# Reading a Minibinder Interface on a Nucleotidyltransferase, One Mutation at a Time

The surface this binder covers is a greasy patch on the target, made by one helix and neighbouring strands, with polar residues and a long loop around it. The target is a nucleotidyltransferase from Acidobacteriota, possibly one domain of the full protein; such enzymes transfer nucleotide groups onto other molecules. The binder is a 65-residue minibinder. Every structure and every binding outcome described here is computed by a predictive model, not measured at the bench.

Target sequence: MVELARDFDEFFSCLTAHNVEFVIVGAYALAFHGVPRFTGDIDVLIRPNRILQMGVEPVQIHVISSVSGVTWDEAWEGRKVGPWGDHELPFIGRREFIRNKRASGRLKDLADIEALGDDDPASD

Starting binder sequence: SLYYEFYEFMESLKGKSLEEKKKIIREKAKEYGVELPEKTVKFIARNVNSYIGLLVFLLIVAQNQ

Backbone model:
């Protein structure tokens, strides 16, 4: 885990040094919003790019170009910058997170919404 | 696709010395108009056997296209 954390640190250092646009989603974003979960993988949303087609790889960093219920522009505009180790990284906003989880609709996703304690998930 | 081009490129570097990898990686980046500082090129070169090196290189190049 220590070596994996160093790889994440260097990965994000490279991305920020090169002004790569991304938004952290998934379990680490859930943790950012106050519902910590144990996870080995970090999910990173990037701008859809016709030149870049990503394969599915068995790595601890999942790079994706789309999520259900939220466009890239919505995720980017609604992003919240917060701490990740010594970094300040962009996380998907609370509203967009809930919209994404509702659109996905799995039992674990609905549980995540409930854990966040949002009073208005059903109206959106 | 750019992903498979760079995947094959990274595979071709396996077994080369660190300095050879760094030189070749800088040349590949120049093909796409990207200059890589020492820290970035070293990270990519040290990680030719992992997806993290490929991801960093790809994302940087794609952002500049």
């Amino acid at each position: 885990m220590v070596e994996l954390a160093r790889d994440f640190d260097e990965f994000f250092s490279c991305l920020t040094a090169h002004n790569v646009e991304f938004v952290i989603v998934g379990a680490y974003a859930l943790a950012f919003h106050g519902v910590p979960r144990f996870t080995g993988d970090i999910d990173v949303l990037i701008r859809p790019n016709r030149i870049l087609q990503m394969g599915v790889e068995p790595v601890q960093i999942h790079v994706i170009s789309s999520v259900s219920g939220v466009t890239w522009d919505e995720a980017w505009e609604g992003r919240k910058v917060g701490p990740w180790g010594d970094h300040e990284l962009p996380f998907i906003g609370r509203r967009e997170f809930i919209r994404n989880k509702r659109a996905s609709g799995r039992l674990k996703d609905l549980a995540d919404i409930e854990a966040l304690g949002d009073d208005d998930p059903a109206s959106d | 696709s750019l992903y498979y081009e760079f995947y094959e490129f990274m595979e071709s570097l396996k077994g080369k010395s660190l300095e050879e990898k760094k030189k070749i990686i800088r040349e590949k980046a120049k093909e796409y108009g990207v200059e890589l500082p020492e820290k970035t090129v070293k990270f990519i070169a040290r990680n030719v056997n992992s997806y993290i090196g490929l991801l960093v290189f790809l994302l940087i190049v794609a952002q500049n296209q």

On the target, Phe11 and Leu15 from the helix join Ile61 and Val63 from the strands to form the greasy center. His18 sits near the end of that helix, followed by a loop with Val20 and Glu21. A second loop, from about Ile51 to Val59, forms another edge. In the starting model, the binder's last helix supplies Ile52, Leu55 and Leu59 to the center, while its third helix places Thr40 by His18 and Phe43 by Glu10 and Cys14.

Each design changes the parent, meaning the best design so far. A mutation is carried forward only if its design ranks higher.

## 1. Tyr51 to His

This mutation is predicted to be neutral, so the parent stays as it was. Binder Tyr51, in the loop before the last helix, packs against target Glu57, Pro58 and Val59. His51 keeps only Val59. Elsewhere, binder Arg46 gains a salt bridge with target Glu10, which may offset the smaller ring's lost contacts.

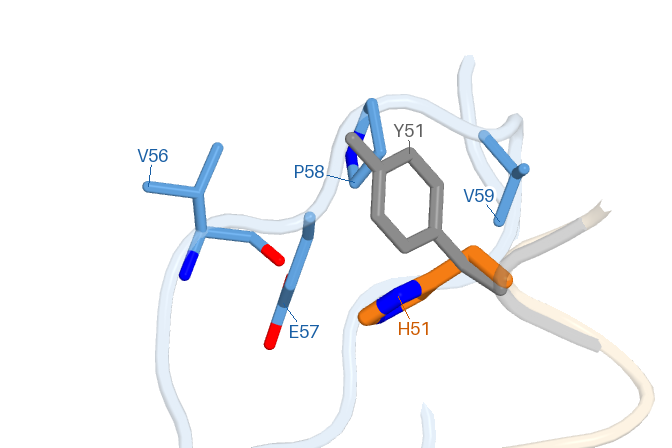
Close-up of Tyr51 to His, with the old side chain in gray, the new one in orange and target residues Val56, Glu57, Pro58 and Val59 in blue. Dashes in these pictures mark polar contacts in a single prediction; the discussion ignores those that don't recur across predictions.

## 2. Val56 to Ala

This design ranks higher and becomes the new parent. Val56, on the binder's last helix, touches target Phe11 and Cys14; Ala56 touches only Phe11. Leu59 also loses Phe11, while Gln63 gains Asn19. The contacts alone do not explain the gain, though a smaller side chain may simply fit better in this crowded region.

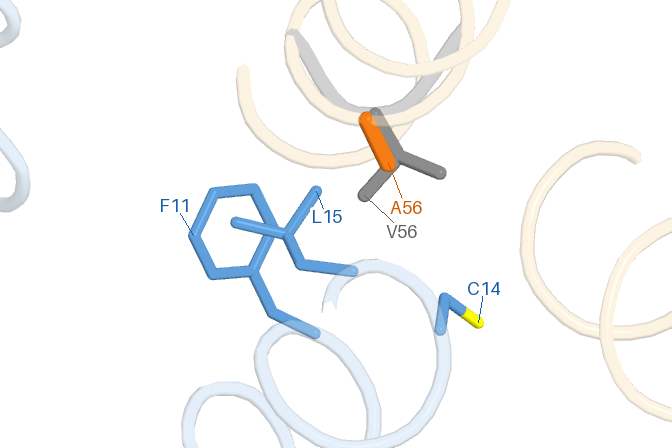
Close-up of Val56 to Ala, with target residues Phe11, Cys14 and Leu15.

## 3. Pro37 to Lys and Leu59 to Ile

Together, these two mutations leave predicted binding unchanged, and neither is kept. In the loop before the third helix, Pro37 rests on target His18. Lys37 touches Ala17 as well, its side chain hydrogen-bonding to the backbone of Ala17 and its own backbone bonding to His18. On the last helix, Ile59 stays in the greasy center, gaining Phe11 and Val20 but losing Ile46. Ile is as greasy as Leu, which may be why the center tolerates it, but the pairing hides any separate effects.

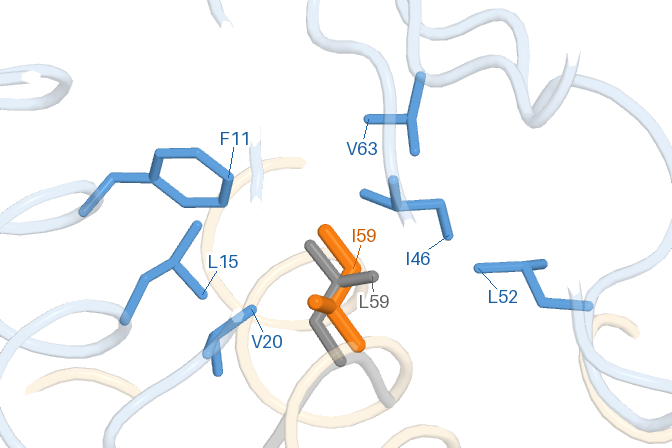
Close-up of Leu59 to Ile, with target residues Phe11, Leu15, Val20, Ile46, Leu52 and Val63.

## 4. Glu35 to Val

Swapping this charged residue for a greasy one makes no clear difference to the ranking, and the parent stands. Glu35 lies in the loop before the third helix and makes only marginal contact with target His18. Val35 does the same. With so little contact to alter, a neutral prediction is unsurprising.

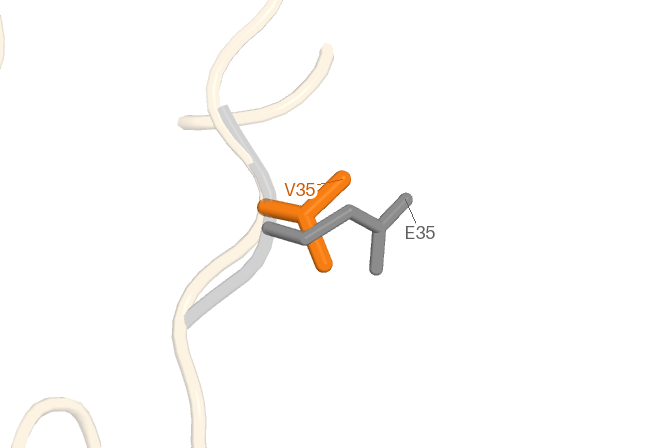
Close-up of Glu35 to Val, where no target residue is close enough to be drawn.

## 5. Tyr3 to Arg and Pro37 to Leu

The pair is predicted to be beneficial, and both mutations are carried forward. On the first helix, Tyr3 packs against target Met54 and Gly55; Arg3 keeps Met54 and adds a side-chain hydrogen bond to its backbone. Leu37 holds on to His18 and reaches Ala17 too. Elsewhere, Lys39 now hydrogen-bonds to Ser13, Tyr51 reaches Pro58 and Ile52 reaches Val59. Both new residues plausibly help, but this design cannot say which one matters.

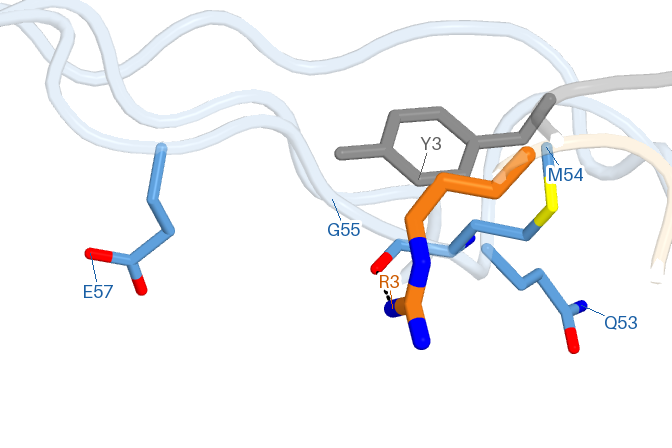
Close-up of Tyr3 to Arg, with target residues Gln53, Met54, Gly55 and Glu57.

## 6. Arg3 to Tyr and Tyr51 to Lys

This design, which restores the original Tyr3 and also changes the loop, ranks about level with its parent and is not adopted. Tyr3 now packs against and hydrogen-bonds to target Glu57, in place of Arg3's contacts with Met54. Lys51 touches Val59, where Tyr51 had Glu57 and Pro58. Contacts from Ile52 to Val59 and from Ala62 to Ile51 disappear. The new bond to Glu57 may compensate for some losses, but the two effects cannot be separated.

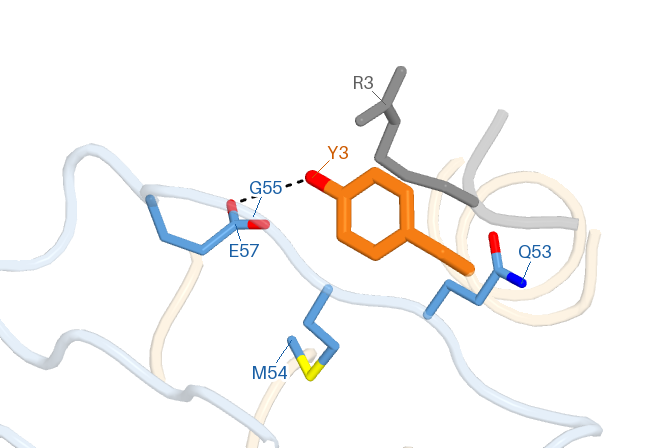
Close-up of Arg3 to Tyr, with target residues Gln53, Met54, Gly55 and Glu57.

## 7. Ile52 to Tyr and Ile60 to Gln

Predicted affinity decreases sharply, and the parent is retained. Both residues are on the last helix. Ile52 packs against target Asp7, Phe8, Phe11, Val59 and Ile61, while Ile60 packs against His18 and Val20. With both changed, the model no longer places the binder with confidence, so there are no reliable new contacts to read. A bulkier ring at 52 and a polar side chain at 60 both plausibly disturb greasy packing, but the blame cannot be divided.

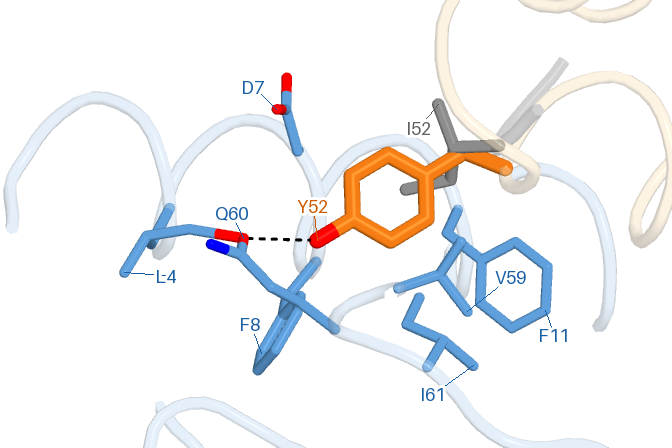
Close-up of Ile52 to Tyr, with target residues Leu4, Asp7, Phe8, Phe11, Val59, Gln60 and Ile61.

## 8. Lys39 to Pro

Here the predicted binding is essentially unchanged, so Lys39 stays. At the start of the binder's third helix, Lys39 hydrogen-bonds to target Ser13. Pro39 has no side-chain group to make that bond and shows no steady contact. Ile60 gains Cys14, while Arg3 loses Met54, Ile52 loses Val59 and Ala62 loses Ile51. The even ranking suggests that the bond to Ser13 contributes little by itself.

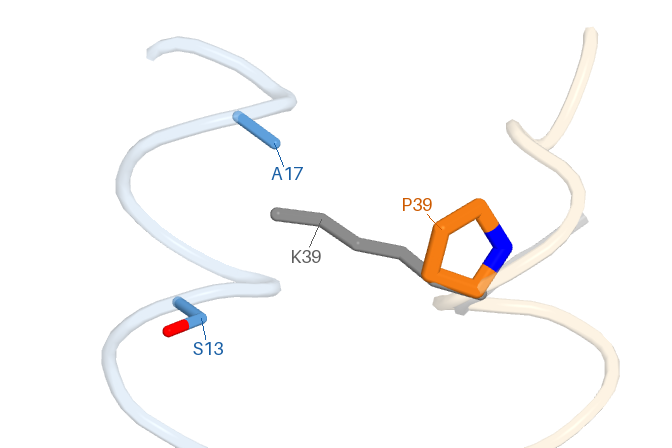
Close-up of Lys39 to Pro, with target residues Ser13 and Ala17.

## 9. Gln63 to Arg

Arg63 is about as good a predicted binder as Gln63, and the parent does not change. Near the end of the last helix, Gln63 packs against target Val20 and Glu21 and hydrogen-bonds to the backbone of Glu21. Arg63 keeps Val20 but shifts its hydrogen bond to the backbone of His18. One polar contact replaces another, which fits the neutral result.

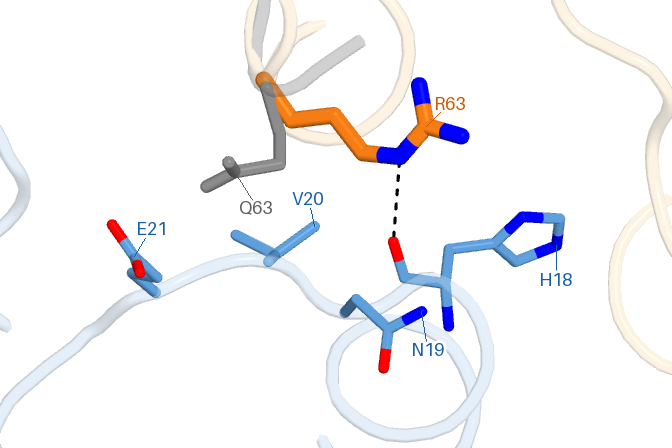
Close-up of Gln63 to Arg, with target residues His18, Asn19, Val20 and Glu21.

## 10. Gln63 to Asn

The shorter Asn is also predicted to be neutral, and Gln63 remains. Asn63 hydrogen-bonds to the backbone of target Asn19 and Glu21 and still touches Val20, while Ile52 loses Val59. Its side chain carries the same amide group as Gln, so similar polar contacts are no surprise.

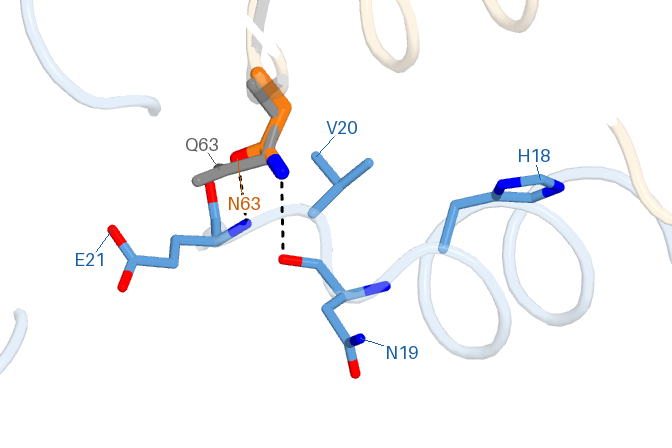
Close-up of Gln63 to Asn, with target residues His18, Asn19, Val20 and Glu21.

## 11. Thr40 to Ile

This one is a poorer predicted binder than its parent, so Thr40 stays. On the third helix, Thr40 packs against target Cys14 and His18 and hydrogen-bonds to His18. Ile40 keeps the packing but, having no polar group in its side chain, loses the bond. Lys39 also loses its bond to Ser13. The missing partner for His18 is the likeliest reason for the drop.

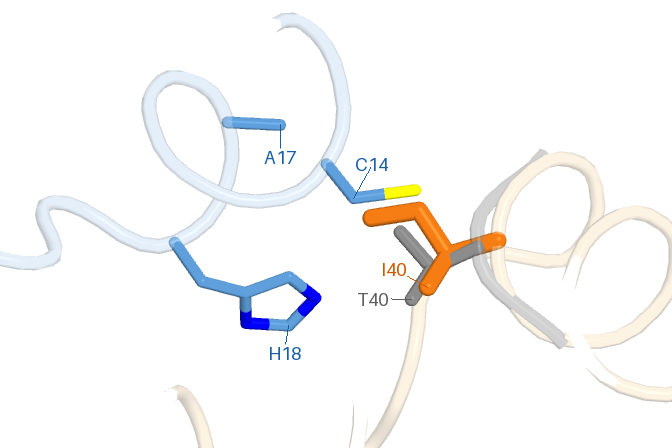
Close-up of Thr40 to Ile, with target residues Cys14, Ala17 and His18.

## 12. Leu58 to Asp

With Asp58, the design ranks far higher and becomes the new parent. Leu58, on the last helix, only grazes target Ile51, Leu52 and Val56. Asp58 packs against Leu52 and Gln53, and its side chain hydrogen-bonds to the backbone of Gln53 and Met54. Nearby, Leu2 moves from Ile51 to Gln53, Phe6 gains Met54, and Ile52 trades Val59 for Pro58, while Arg3 loses Met54. The likely reason is that an acid can satisfy polar backbone groups that Leu cannot.

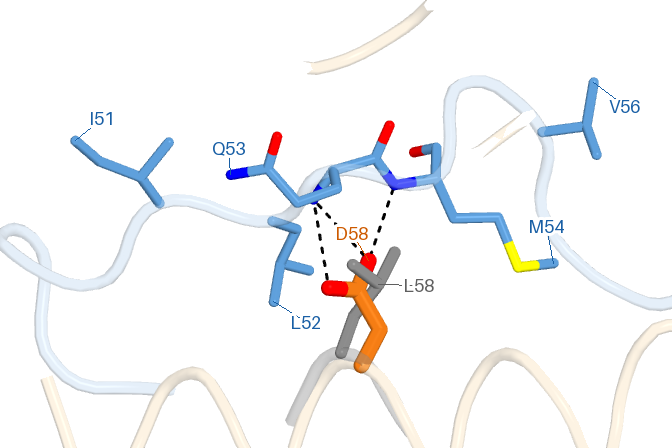
Close-up of Leu58 to Asp, with target residues Ile51, Leu52, Gln53, Met54 and Val56.

## 13. Leu36 to Phe

The mutation is predicted to be strongly deleterious, and Leu36 is kept. Leu36, in the loop before the third helix, packs against target His18, and so does Phe36. The only listed loss is Ile60's contact with Val20. That is too little to account for such a large drop; the bulk of the Phe ring may strain its surroundings.

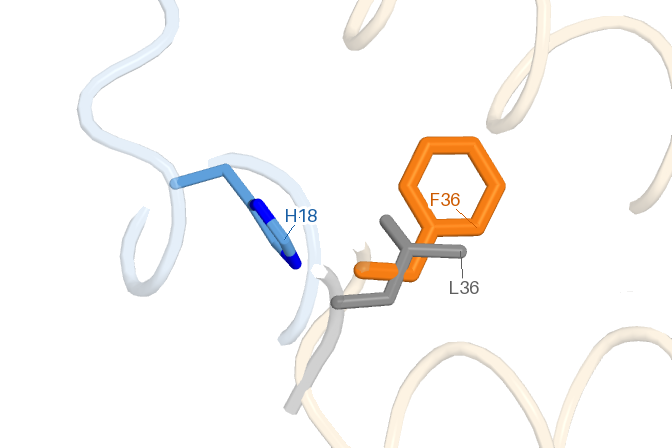
Close-up of Leu36 to Phe, with target residue His18.

## 14. Asp58 to Ile

Predicted binding is greatly reduced, and the parent keeps Asp58. Ile58 still touches target Leu52 but loses Gln53 and both backbone hydrogen bonds. Leu2 loses Gln53, Phe6 loses Met54 and Ile52 loses Pro58, while Tyr51 gains Glu57 and Ile60 gains Cys14. As with the earlier Leu58, a greasy side chain cannot replace the acid's polar contacts.

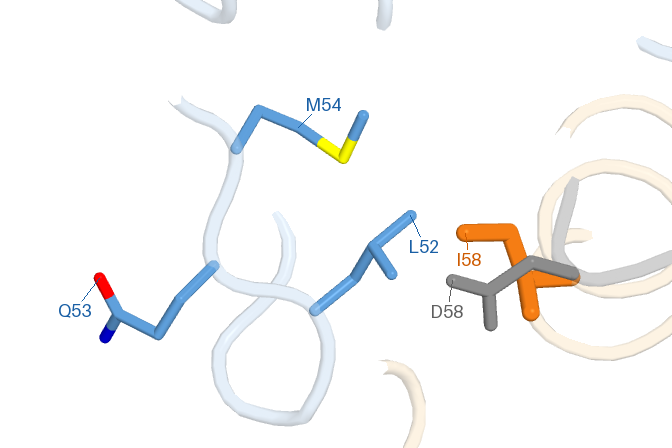
Close-up of Asp58 to Ile, with target residues Leu52, Gln53 and Met54.

## 15. Asp58 to Asn

Asn58 ranks lower than Asp58, though the drop is smaller than with Ile, and the parent stands. Asn is close to Asp in size and can hydrogen-bond, yet here it keeps only the packing on target Leu52. The contacts of Leu2 with Gln53, Phe6 with Met54 and Ile52 with Pro58 are lost again. Since the main difference is charge, the negative charge of Asp probably matters.

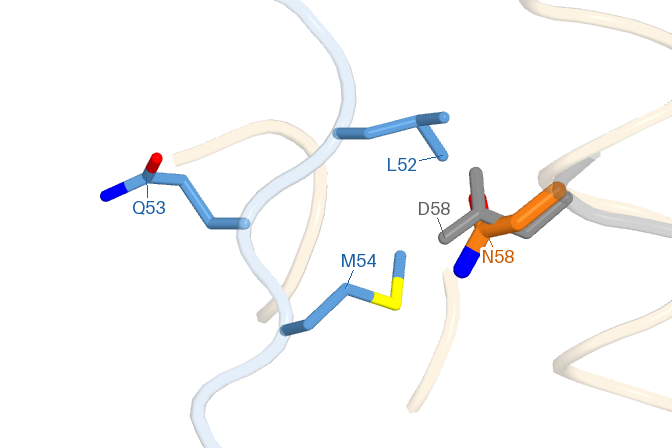
Close-up of Asp58 to Asn, with target residues Leu52, Gln53 and Met54.

## 16. Phe6 to Leu

Trimming this ring is predicted to be deleterious, so Phe6 remains. On the first helix, Phe6 packs against target Gln53 and Met54; Leu6 reaches only Gln53. The smaller side chain probably covers less of the loop.

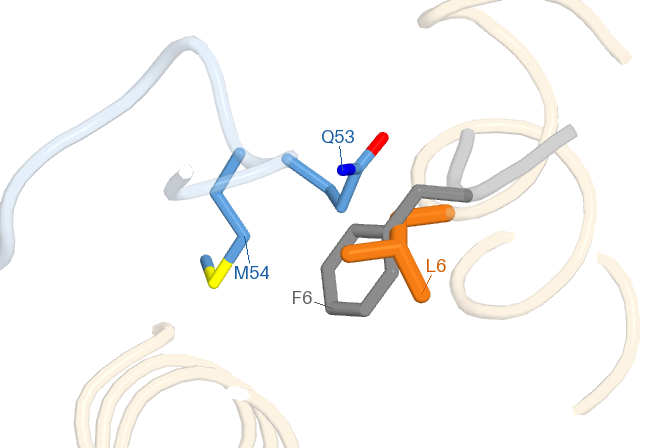
Close-up of Phe6 to Leu, with target residues Gln53 and Met54.

## 17. Lys39 to Asp

Predicted affinity decreases, and Lys39 is retained. Asp39 loses the hydrogen bond to target Ser13 and makes only a glancing contact with Cys14, while Ala62 loses Arg50. Pro39 also lost the Ser13 bond, without a clear penalty, so the reversed charge may be the larger problem.

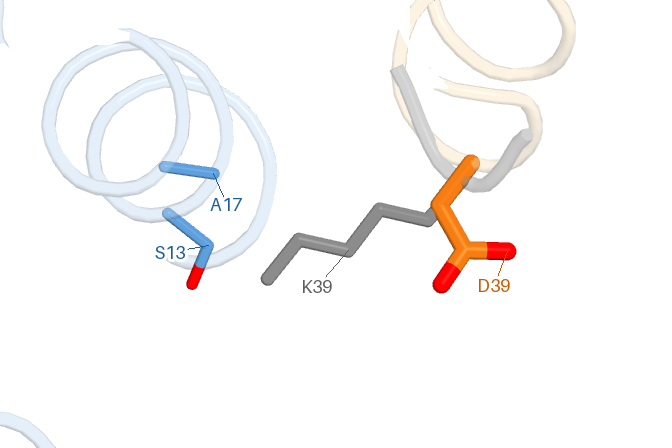
Close-up of Lys39 to Asp, with target residues Ser13 and Ala17.

## The best design

The best-ranked design is the one that introduced Asp58. It differs from the start by Tyr3 to Arg, Pro37 to Leu, Val56 to Ala and Leu58 to Asp, and it ranks far higher, with a confidently modelled interface.

Final binder sequence: SLRYEFYEFMESLKGKSLEEKKKIIREKAKEYGVELLEKTVKFIARNVNSYIGLLAFDLIVAQNQ

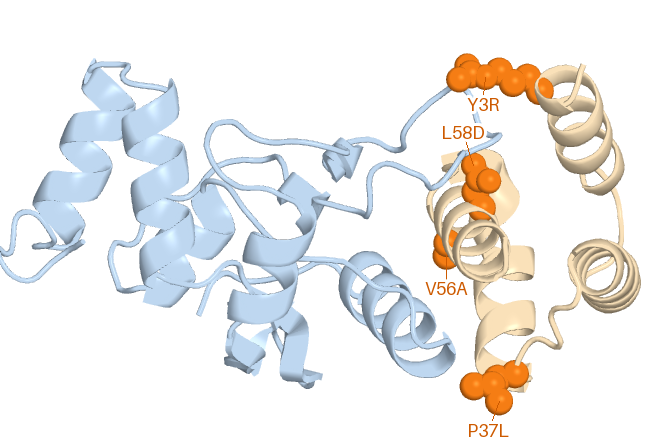
The whole final complex, with the target in pale blue, the binder in pale orange and the side chains that differ from the start as orange spheres.

## What this target wants from a binder

The predictions favor a greasy last helix against target Phe11, Leu15, Ile61 and Val63. Leu55 and Leu59 fill this role; Ile59 looked tolerable, though it was tried only alongside Lys37. Ile52 and Ile60 are best left greasy, since changing them together was costly, even if the share of each is unknown. At 56, small Ala is favored over Val.

The clearest lesson is at 58, facing the target loop at Gln53 and Met54. Asp is favored there over Leu, Ile and Asn, which points to an acid that can hydrogen-bond to the loop's backbone. Phe6 supports the same loop, and its full ring is preferred to Leu.

Around target His18, the predictions favor Thr40, which can both pack and hydrogen-bond, and Leu36 rather than a bulkier Phe. Leu37 arrived with Arg3, so credit for that gain remains shared; returning to Tyr3 alongside Lys51 cost nothing clear. At 39, an acid is best avoided, although Lys is not strictly needed, as Pro ranked about the same in an earlier parent.

Other positions look forgiving. Gln, Arg and Asn all serve at 63, position 35 hardly meets the target, and Tyr51 tolerated His. The predictions therefore favor guarding the greasy center and the acid at 58, and exploring more freely at the edges.